# Side-chain replacements in a nanobody against an Acinetobacter phage tail assembly protein

The starting design was a 124-residue nanobody (VHH), modelled against the helices and adjoining loops of a phage tail assembly protein from Acinetobacter.

Target sequence: MKLLNLDPIVKSVEKRVVIVNGVNHEIRSLNVEQFLQIVDESKAIVDRAEKGEFTLAEEVRLTRKVVALAIPTMTEDEINKLDVSQIQAIAEFAKGNDVEGVEEVSSEETQEDPEGK

Starting nanobody: QVQLQESGGGLVQPGGSLRLSCAASGFTFRYAAMSWVRQAPGEGREWVSGISPAGKRIDYADSVKGRFTIARDNVKNTLYLLMDSLKSDDTAVYYCAKEHAVIIIKGDGWFSSWGQGTQVTVSS

Backbone model:
């Protein structure tokens, strides 16, 4: 158990789960190395976008990488079968942003067995 | 293809008001964070305000807090900027900008697409 369990001063973080092809996948936070890698790659895209050039394909590839890092339980093949809108929604959800279409499952506050992990 | 089209700019006296609109198409608007950015003559671009995909998180640059209001309509795929108490320093071309979809940005705003801009001129 490493440093992710930082101790009591870090509140329980509400788990975020995405359902893909009927399978539940937990969203994981990016570590510092992963975050910095994404920052660096994003800068290159932003620099081209400031010229008014369209870079949707590059943005989609970077968003796909973010999804892969945030959901290590999905394979690349599974991720590559998602629609562009689905990848975008997952990436925004992984950031902790408010995304339309999210269902509040854990708000039952009732039973909820561990879902087998 | 991502398309962003601003409108609603014009000439207005100091203290006046304007409402800018931005029509968006070519992407899933409700899943994109959006911003307004402005550029005064001879200056770099200045971020003005941003709004999260569902509209629950909103930020403003200090220079416009209390005077400008950002809003979005995810049914009509439209972004708005209501500008009140306009000053000469607000004179600029105002751009609607689609933020980059990935996790990163603290501070400068990261944009993958821009509109053509709409001119706002505040002068006596």
């Amino acid at each position: 158990m490493k440093l992710l369990n930082l101790d009591p001063i870090v509140k329980s973080v509400e788990k975020r789960v995405v359902i893909v092809n009927g399978v539940n996948h937990e969203i994981r936070s990016l570590n510092v190395e992963q975050f910095l890698q994404i920052v660096d790659e994003s800068k290159a895209i932003v620099d081209r976008a400031e010229k008014g050039e369209f870079t949707l394909a590059e943005e989609v590839r970077l968003t796909r990488k973010v999804v892969a890092l945030a959901i290590p339980t999905m394979t690349e093949d599974e991720i590559n079968k998602l629609d562009v809108s689905q990848i975008q929604a997952i990436a925004e959800f992984a950031k902790g942003n408010d995304v339309e279409g999210v269902e509040e499952v854990s708000s039952e506050e009732t039973q909820e067995d561990p879902e087998g992990k | 293809q991502v398309q962003l089209q601003e409108s609603g700019g014009g000439l207005v006296q100091p203290g006046g008001s304007l409402r800018l609109s931005c029509a968006a198409s070519g992407f899933t608007f409700r899943y994109a964070a959006m911003s307004w950015v402005r550029q005064a003559p001879g200056e770099g671009r200045e971020w003005v305000s941003g709004i999260s995909p569902a509209g629950k998180r909103i930020d403003y640059a200090d220079s416009v807090k209390g005077r400008f209001t950002i809003a979005r309509d995810n049914v009509k795929n439209t972004l708005y900027l209501l500008m009140d108490s306009l000053k000469s320093d607000d004179t600029a071309v105002y751009y609607c900008a689609k933020e980059h979809a990935v996790i990163i940005i603290k501070g400068d705003g990261w944009f993958s697409s821009w509109g053509q801009g709409t001119q706002v001129t505040v002068s006596s």

All structures and binding effects described here were computed, not measured. Residues are numbered sequentially along each chain, without an antibody numbering scheme.

CDR3 lay across the target's helices, with Val102 against target Ile38, Leu62, Thr63 and Val66, and Trp110 against target Val39, Ser42, Lys43 and Val46. Binder Lys98 formed a salt bridge with target Glu59. CDR1 met the target around Ser85 and Gln88, while CDR2 hydrogen-bonded to Asp98 in an acidic target loop. Each candidate was built on, and compared with, the best design so far, called the baseline.

## Candidate 1: p.Ala54His

Replacing Ala54 with histidine in CDR2 reduced predicted binding. The alanine had rested against target Asp98 and shared a backbone-to-backbone hydrogen bond with it. The candidate could not be placed reliably, so its contacts were unknown, but an imidazole ring may have been too bulky for such a close approach.

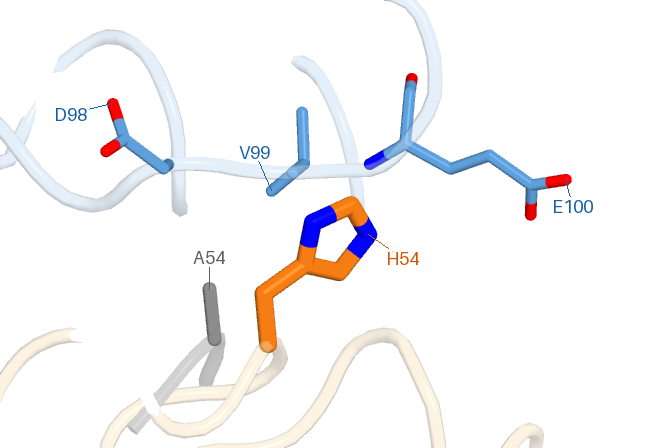
Binder p.Ala54His, with the old side chain gray, the new one orange, and target Asp98, Val99 and Glu100 blue. Throughout, dashed lines are the polar contacts of just the one model drawn; some don't hold up in repeat predictions, and the text doesn't count them.

## Candidate 2: p.Lys56Thr

With p.Lys56Thr in CDR2, the nanobody was predicted to bind more weakly. Lys56 had touched target Asp98 and made a backbone hydrogen bond to it, whereas the threonine variant gave no dependable binding geometry. A short, neutral side chain plausibly suited this acidic loop less well than a flexible, positive one. The starting design remained the baseline.

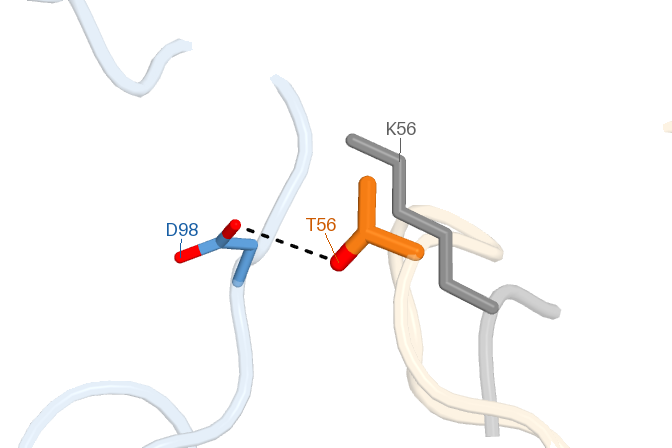
Binder p.Lys56Thr beside target Asp98.

## Candidate 3: p.Tyr31Phe and p.Val102Ala

Combining p.Tyr31Phe in CDR1 with p.Val102Ala in CDR3 improved predicted binding. Without the hydroxyl, Phe31 retained tyrosine's packing against target Gln88, Ala89 and Val99, kept the backbone hydrogen bond to Gln88, and added Ser85. The smaller Ala102 held only Leu62 of valine's target partners. Elsewhere, binder Arg30 gained a salt bridge with target Glu100, and binder Ile105 met target Phe35.

Both loops may have settled more favorably, but neither replacement could be credited alone. Both entered the baseline.

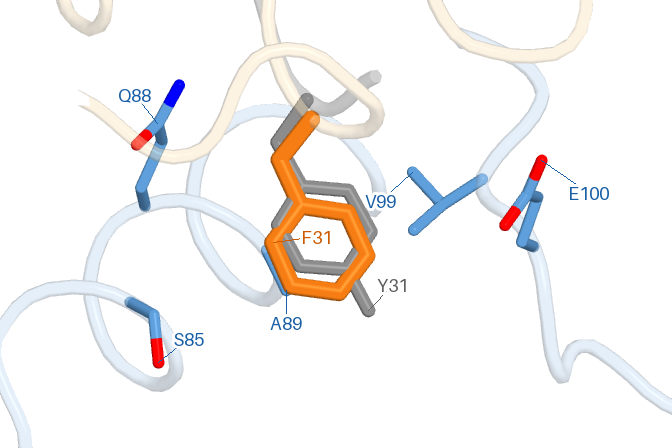
Binder p.Tyr31Phe among target Ser85, Gln88, Ala89, Val99 and Glu100.

## Candidate 4: p.Ala32His

Predicted affinity fell sharply with p.Ala32His in CDR1. Ala32 had only grazed target Gln88, and the histidine variant yielded no trustworthy arrangement of the complex. A residue with little contact can still have little room, and alanine's small size may have been what mattered. Ala32 was retained.

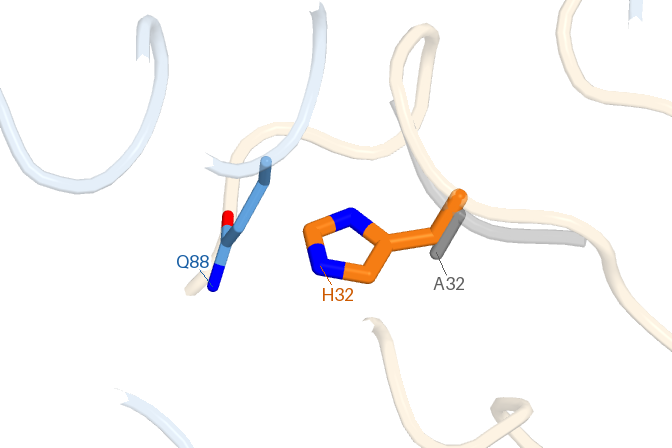
Binder p.Ala32His near target Gln88.

## Candidate 5: p.Ala32Tyr

At the same position, p.Ala32Tyr produced a much poorer predicted binder and was not kept. Alanine's faint contact with target Gln88 gave way to a model too uncertain to interpret. That two chemically different rings fared so badly suggested a size limit, imposed either by the target or by the nanobody's own loops.

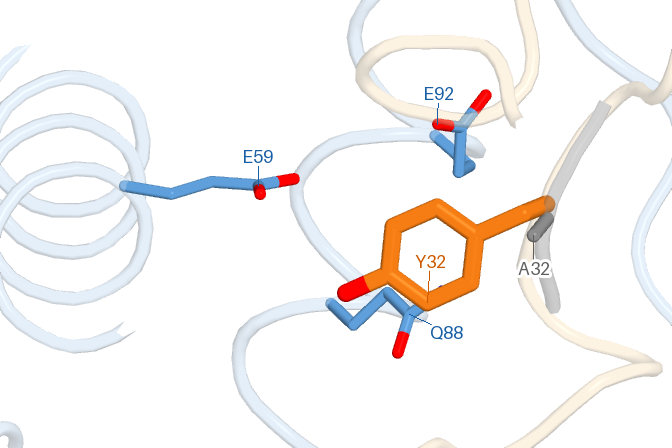
Binder p.Ala32Tyr, overlaid on the baseline's pose, with target Glu59, Gln88 and Glu92.

## Candidate 6: p.Ile105Val

The CDR3 replacement p.Ile105Val left predicted binding essentially unchanged. Isoleucine had reached target Phe35 and Val39, while valine, one carbon smaller, reached only Phe35. Binder Trp110 also lost touch with target Lys43. These contacts appeared to be dispensable, but with no gain the baseline kept Ile105.

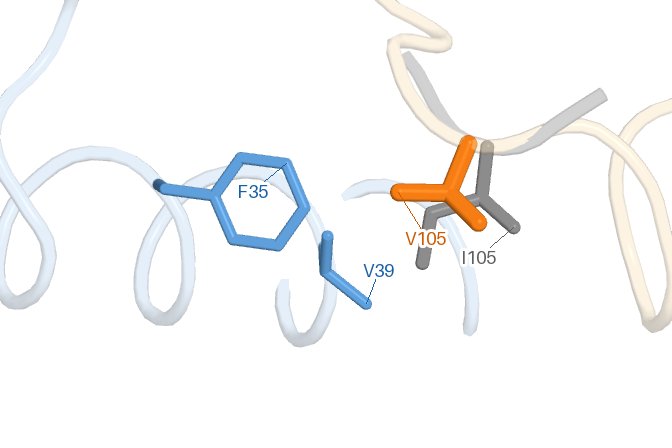
Binder p.Ile105Val with target Phe35 and Val39.

## Candidate 7: p.Ser112Thr

Predicted affinity stayed about level with p.Ser112Thr, near the end of CDR3. Serine's hydrogen bond to target Glu59 disappeared, and the branched threonine merely brushed target Ile45, Val46, Ala49 and Glu59. Binder framework residue Trp114 gained contact with target Glu50, which may have offset the loss. Ser112 stayed.

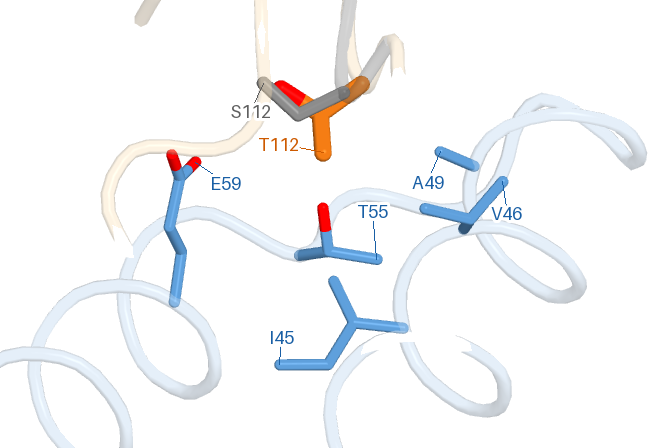
Binder p.Ser112Thr near target Ile45, Val46, Ala49, Thr55 and Glu59.

## Candidate 8: p.Lys56Tyr

In CDR2, p.Lys56Tyr was predicted to impair binding. Tyrosine preserved both the packing and the backbone hydrogen bond with target Asp98, so the contacts did not explain the result. Threonine and tyrosine both removed a positive charge, however, which pointed to a general electrostatic attraction between lysine and the acidic loop. Lys56 was retained.

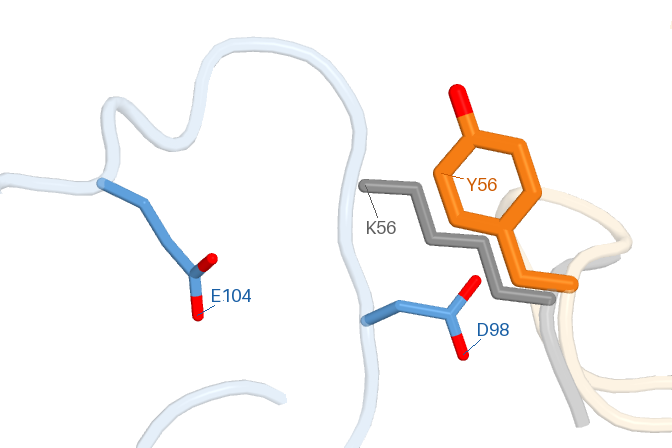
Binder p.Lys56Tyr with target Asp98 and Glu104.

## Candidate 9: p.His100Leu

The candidate carrying p.His100Leu in CDR3 was predicted to bind more tightly. In the baseline, histidine had lain against target Ile45 and Glu59. Leucine kept both, reached target Ser42 and made a backbone hydrogen bond to target Lys95, although binder Ala54 lost contact with target Val99.

A flexible, nonpolar side chain may have fitted this helical surface better than a flat, polar ring, also bringing the CDR3 backbone into position for bonding. Leu100 was carried forward.

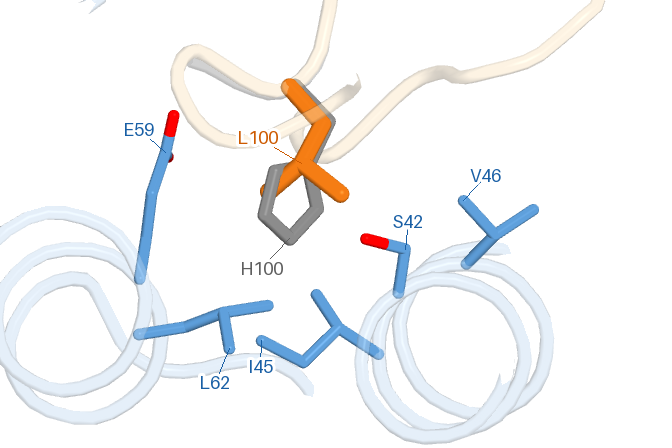
Binder p.His100Leu among target Ser42, Ile45, Val46, Glu59 and Leu62.

## Candidate 10: p.Arg57Lys and p.Ala102Val

Pairing p.Arg57Lys in CDR2 with the CDR3 reversion p.Ala102Val made no clear difference to predicted binding. Arg57 had scarcely reached target Asn97 and Asp98, whereas lysine hydrogen-bonded to the backbone of target Gly96. Valine added target Ile38 and Val66 to alanine's contacts, now Leu62 and Thr63.

Other contacts shifted too. Binder Ile103 gained packing against target Val66 and Ala94, but both it and binder Ala101 lost backbone hydrogen bonds to target Lys95. Extra packing may thus have been traded against backbone bonding. Neither replacement was adopted.

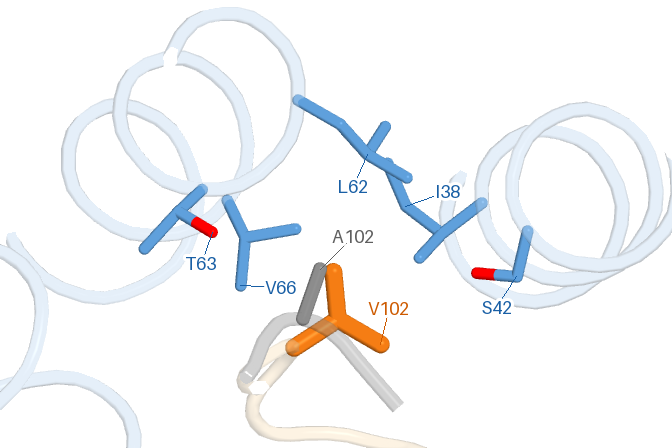
Binder p.Ala102Val facing target Ile38, Ser42, Leu62, Thr63 and Val66.

## Candidate 11: p.Arg57Lys

On its own, p.Arg57Lys left predicted affinity about the same. Arginine's marginal approach to target Asn97 and Asp98 was exchanged for a lysine with no consistent partner. Binder Glu99 came near the similarly negative target Glu92, and binder Phe31 lost its packing against target Gln88, with no evident cost.

By inference, restoring Val102 in the preceding pair had also been roughly neutral. The baseline kept Arg57.

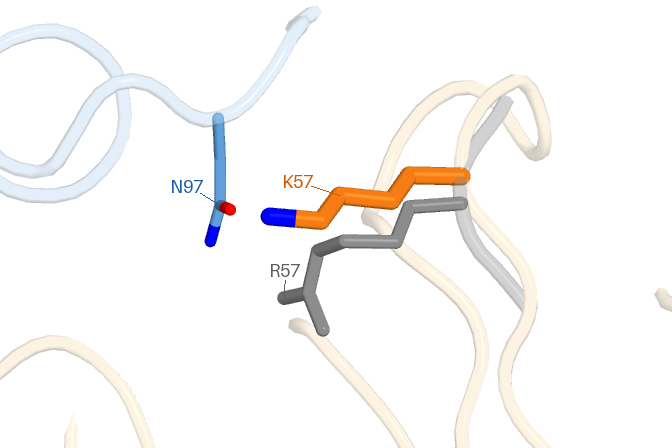
Binder p.Arg57Lys near target Asn97.

## Candidate 12: p.Ile104Pro

Predicted affinity rose with p.Ile104Pro in CDR3. Isoleucine had touched only target Phe35, whereas proline nestled against a hydrophobic patch of target Leu30, Phe35, Ile38 and Val39. Binder Lys106 gained contact with target Gly96 and Asn97, and binder Ala101 with target Glu92. In exchange, Ala101 lost its backbone hydrogen bond to target Glu59, and binder Ile105 left target Val39.

Proline's ring restricts the backbone, and it may have favored a loop shape that matched this patch. Pro104 joined the baseline.

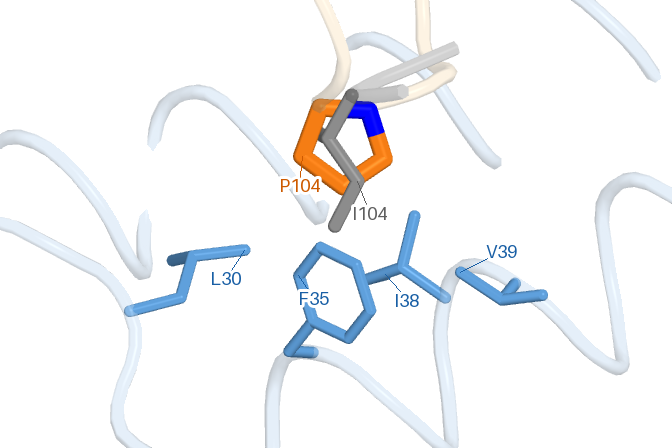
Binder p.Ile104Pro with target Leu30, Phe35, Ile38 and Val39.

## Candidate 13: p.Lys106Thr and p.Ser112Ile

Together, the CDR3 replacements p.Lys106Thr and p.Ser112Ile gave a poorer predicted binder. Lys106 had extended along target Lys95, Gly96 and Asn97, but threonine reached only Lys95. Ile112 lay against target Ala49, Phe54 and Glu59, without serine's hydrogen bond to Glu59. Among other shifts, binder Pro104 lost target Leu30 and binder Trp110 lost target Val46.

Either shortening the lysine or placing a nonpolar group beside a carboxylate could have been responsible. Both replacements were discarded.

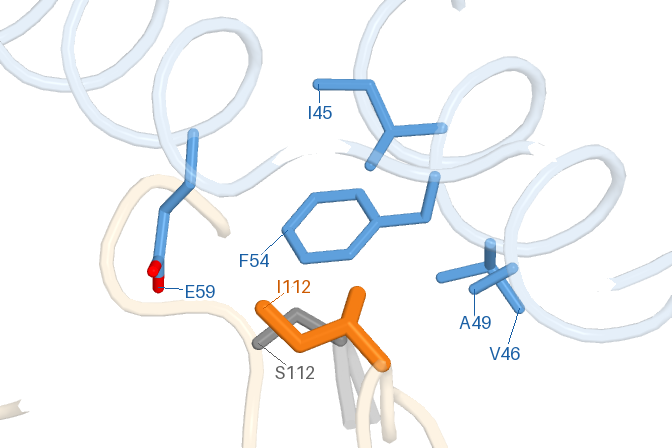
Binder p.Ser112Ile among target Ile45, Val46, Ala49, Phe54 and Glu59.

## Candidate 14: p.Thr28Lys

In CDR1, p.Thr28Lys reduced predicted binding. Both the compact threonine and the long, charged lysine touched target Ser85, so the local contact offered no explanation. Farther away, binder Ala101, Lys106 and Trp114 lost contact with target Glu92, Gly96 and Ala49, respectively, perhaps reflecting a shift in how the nanobody sat. Thr28 stayed.

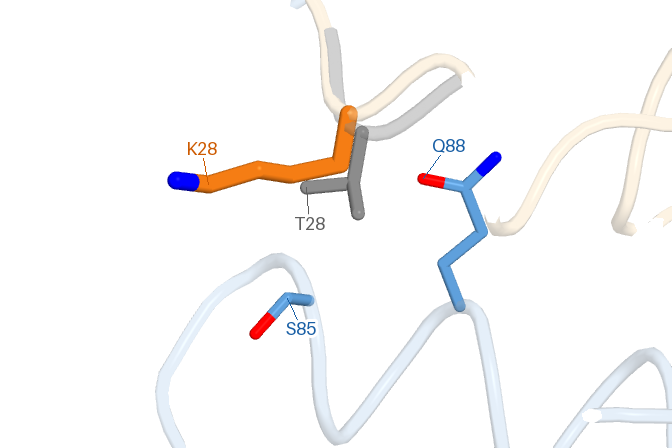
Binder p.Thr28Lys beside target Ser85 and Gln88.

## Candidate 15: p.Pro53Lys

With p.Pro53Lys in CDR2, the nanobody was predicted to bind far more weakly. Proline had rested on target Asn97, and no reliable placement emerged for the lysine variant. Pro53 may have shaped the turn that presented binder Ala54 to target Asp98, a role that extra positive charge could not replace. It was retained.

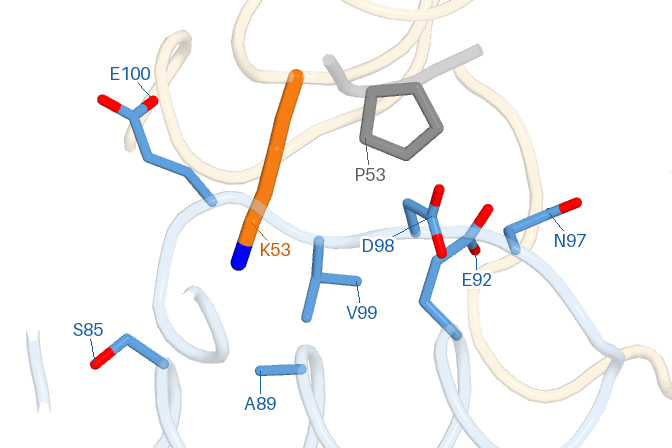
Binder p.Pro53Lys with target residues including Glu92, Asn97, Asp98 and Val99.

## Candidate 16: p.Ala54Lys and p.Leu100His

Combining p.Ala54Lys in CDR2 with the CDR3 reversion p.Leu100His was predicted to impair binding. Lys54 touched target Asp98 and Val99 and still made a backbone hydrogen bond to Asp98, but alanine's backbone-to-backbone pairing was gone. His100 kept the backbone bond to target Lys95 while contacting target Ile45 instead of Ser42 and Glu59.

The result agreed with the earlier preferences for Ala54 and Leu100, though the lysine's own effect was not isolated. The baseline stood.

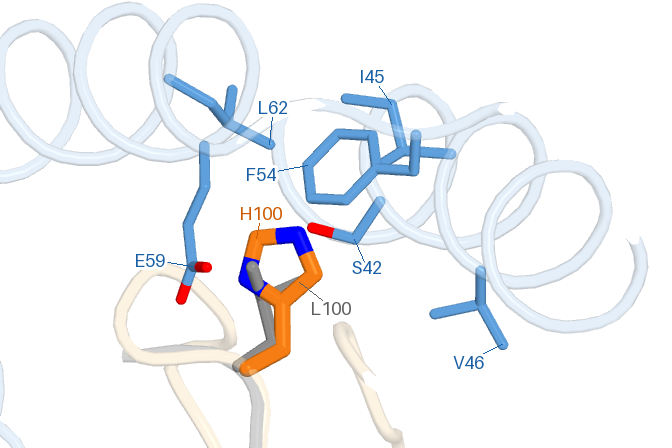
Binder p.Leu100His among target Ser42, Ile45, Val46, Phe54, Glu59 and Leu62.

## The final design and what the predictions favored

The best design was candidate 12, carrying p.Tyr31Phe, p.His100Leu, p.Val102Ala and p.Ile104Pro. It was predicted to bind much more tightly than the starting nanobody, and its interface was modelled with confidence.

Final nanobody: QVQLQESGGGLVQPGGSLRLSCAASGFTFRFAAMSWVRQAPGEGREWVSGISPAGKRIDYADSVKGRFTIARDNVKNTLYLLMDSLKSDDTAVYYCAKELAAIPIKGDGWFSSWGQGTQVTVSS

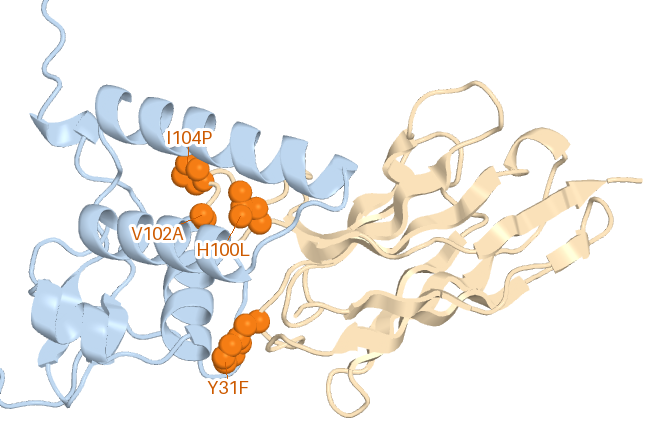
The whole final complex, with the target pale blue, the binder pale orange, and side chains that differ from the start as orange spheres.

On the target's helices, the predictions favored a largely nonpolar CDR3 surface, with binder Leu100 against target Ser42 and Glu59, and binder Pro104 on the hydrophobic patch around target Phe35. Binder Trp110 supplied further packing and Lys98 a salt bridge to target Glu59, though neither was varied, and the CDR3 backbone hydrogen-bonded to target Lys95. Conservative exchanges appeared tolerable at binder positions 57, 102, 105 and 112, whereas Thr106 combined with Ile112 was disfavored.

Around target Gln88 and the acidic loop, the predictions favored keeping binder Thr28, small residues at 32 and 54, proline at 53 and a positive lysine at 56. Binder Phe31 provided aromatic packing there, although its benefit was never separated from that of Ala102. The changes to avoid were lysine at binder position 28, histidine at 54, neutral replacements at 56 and, above all, bulky rings at 32 or lysine in place of Pro53.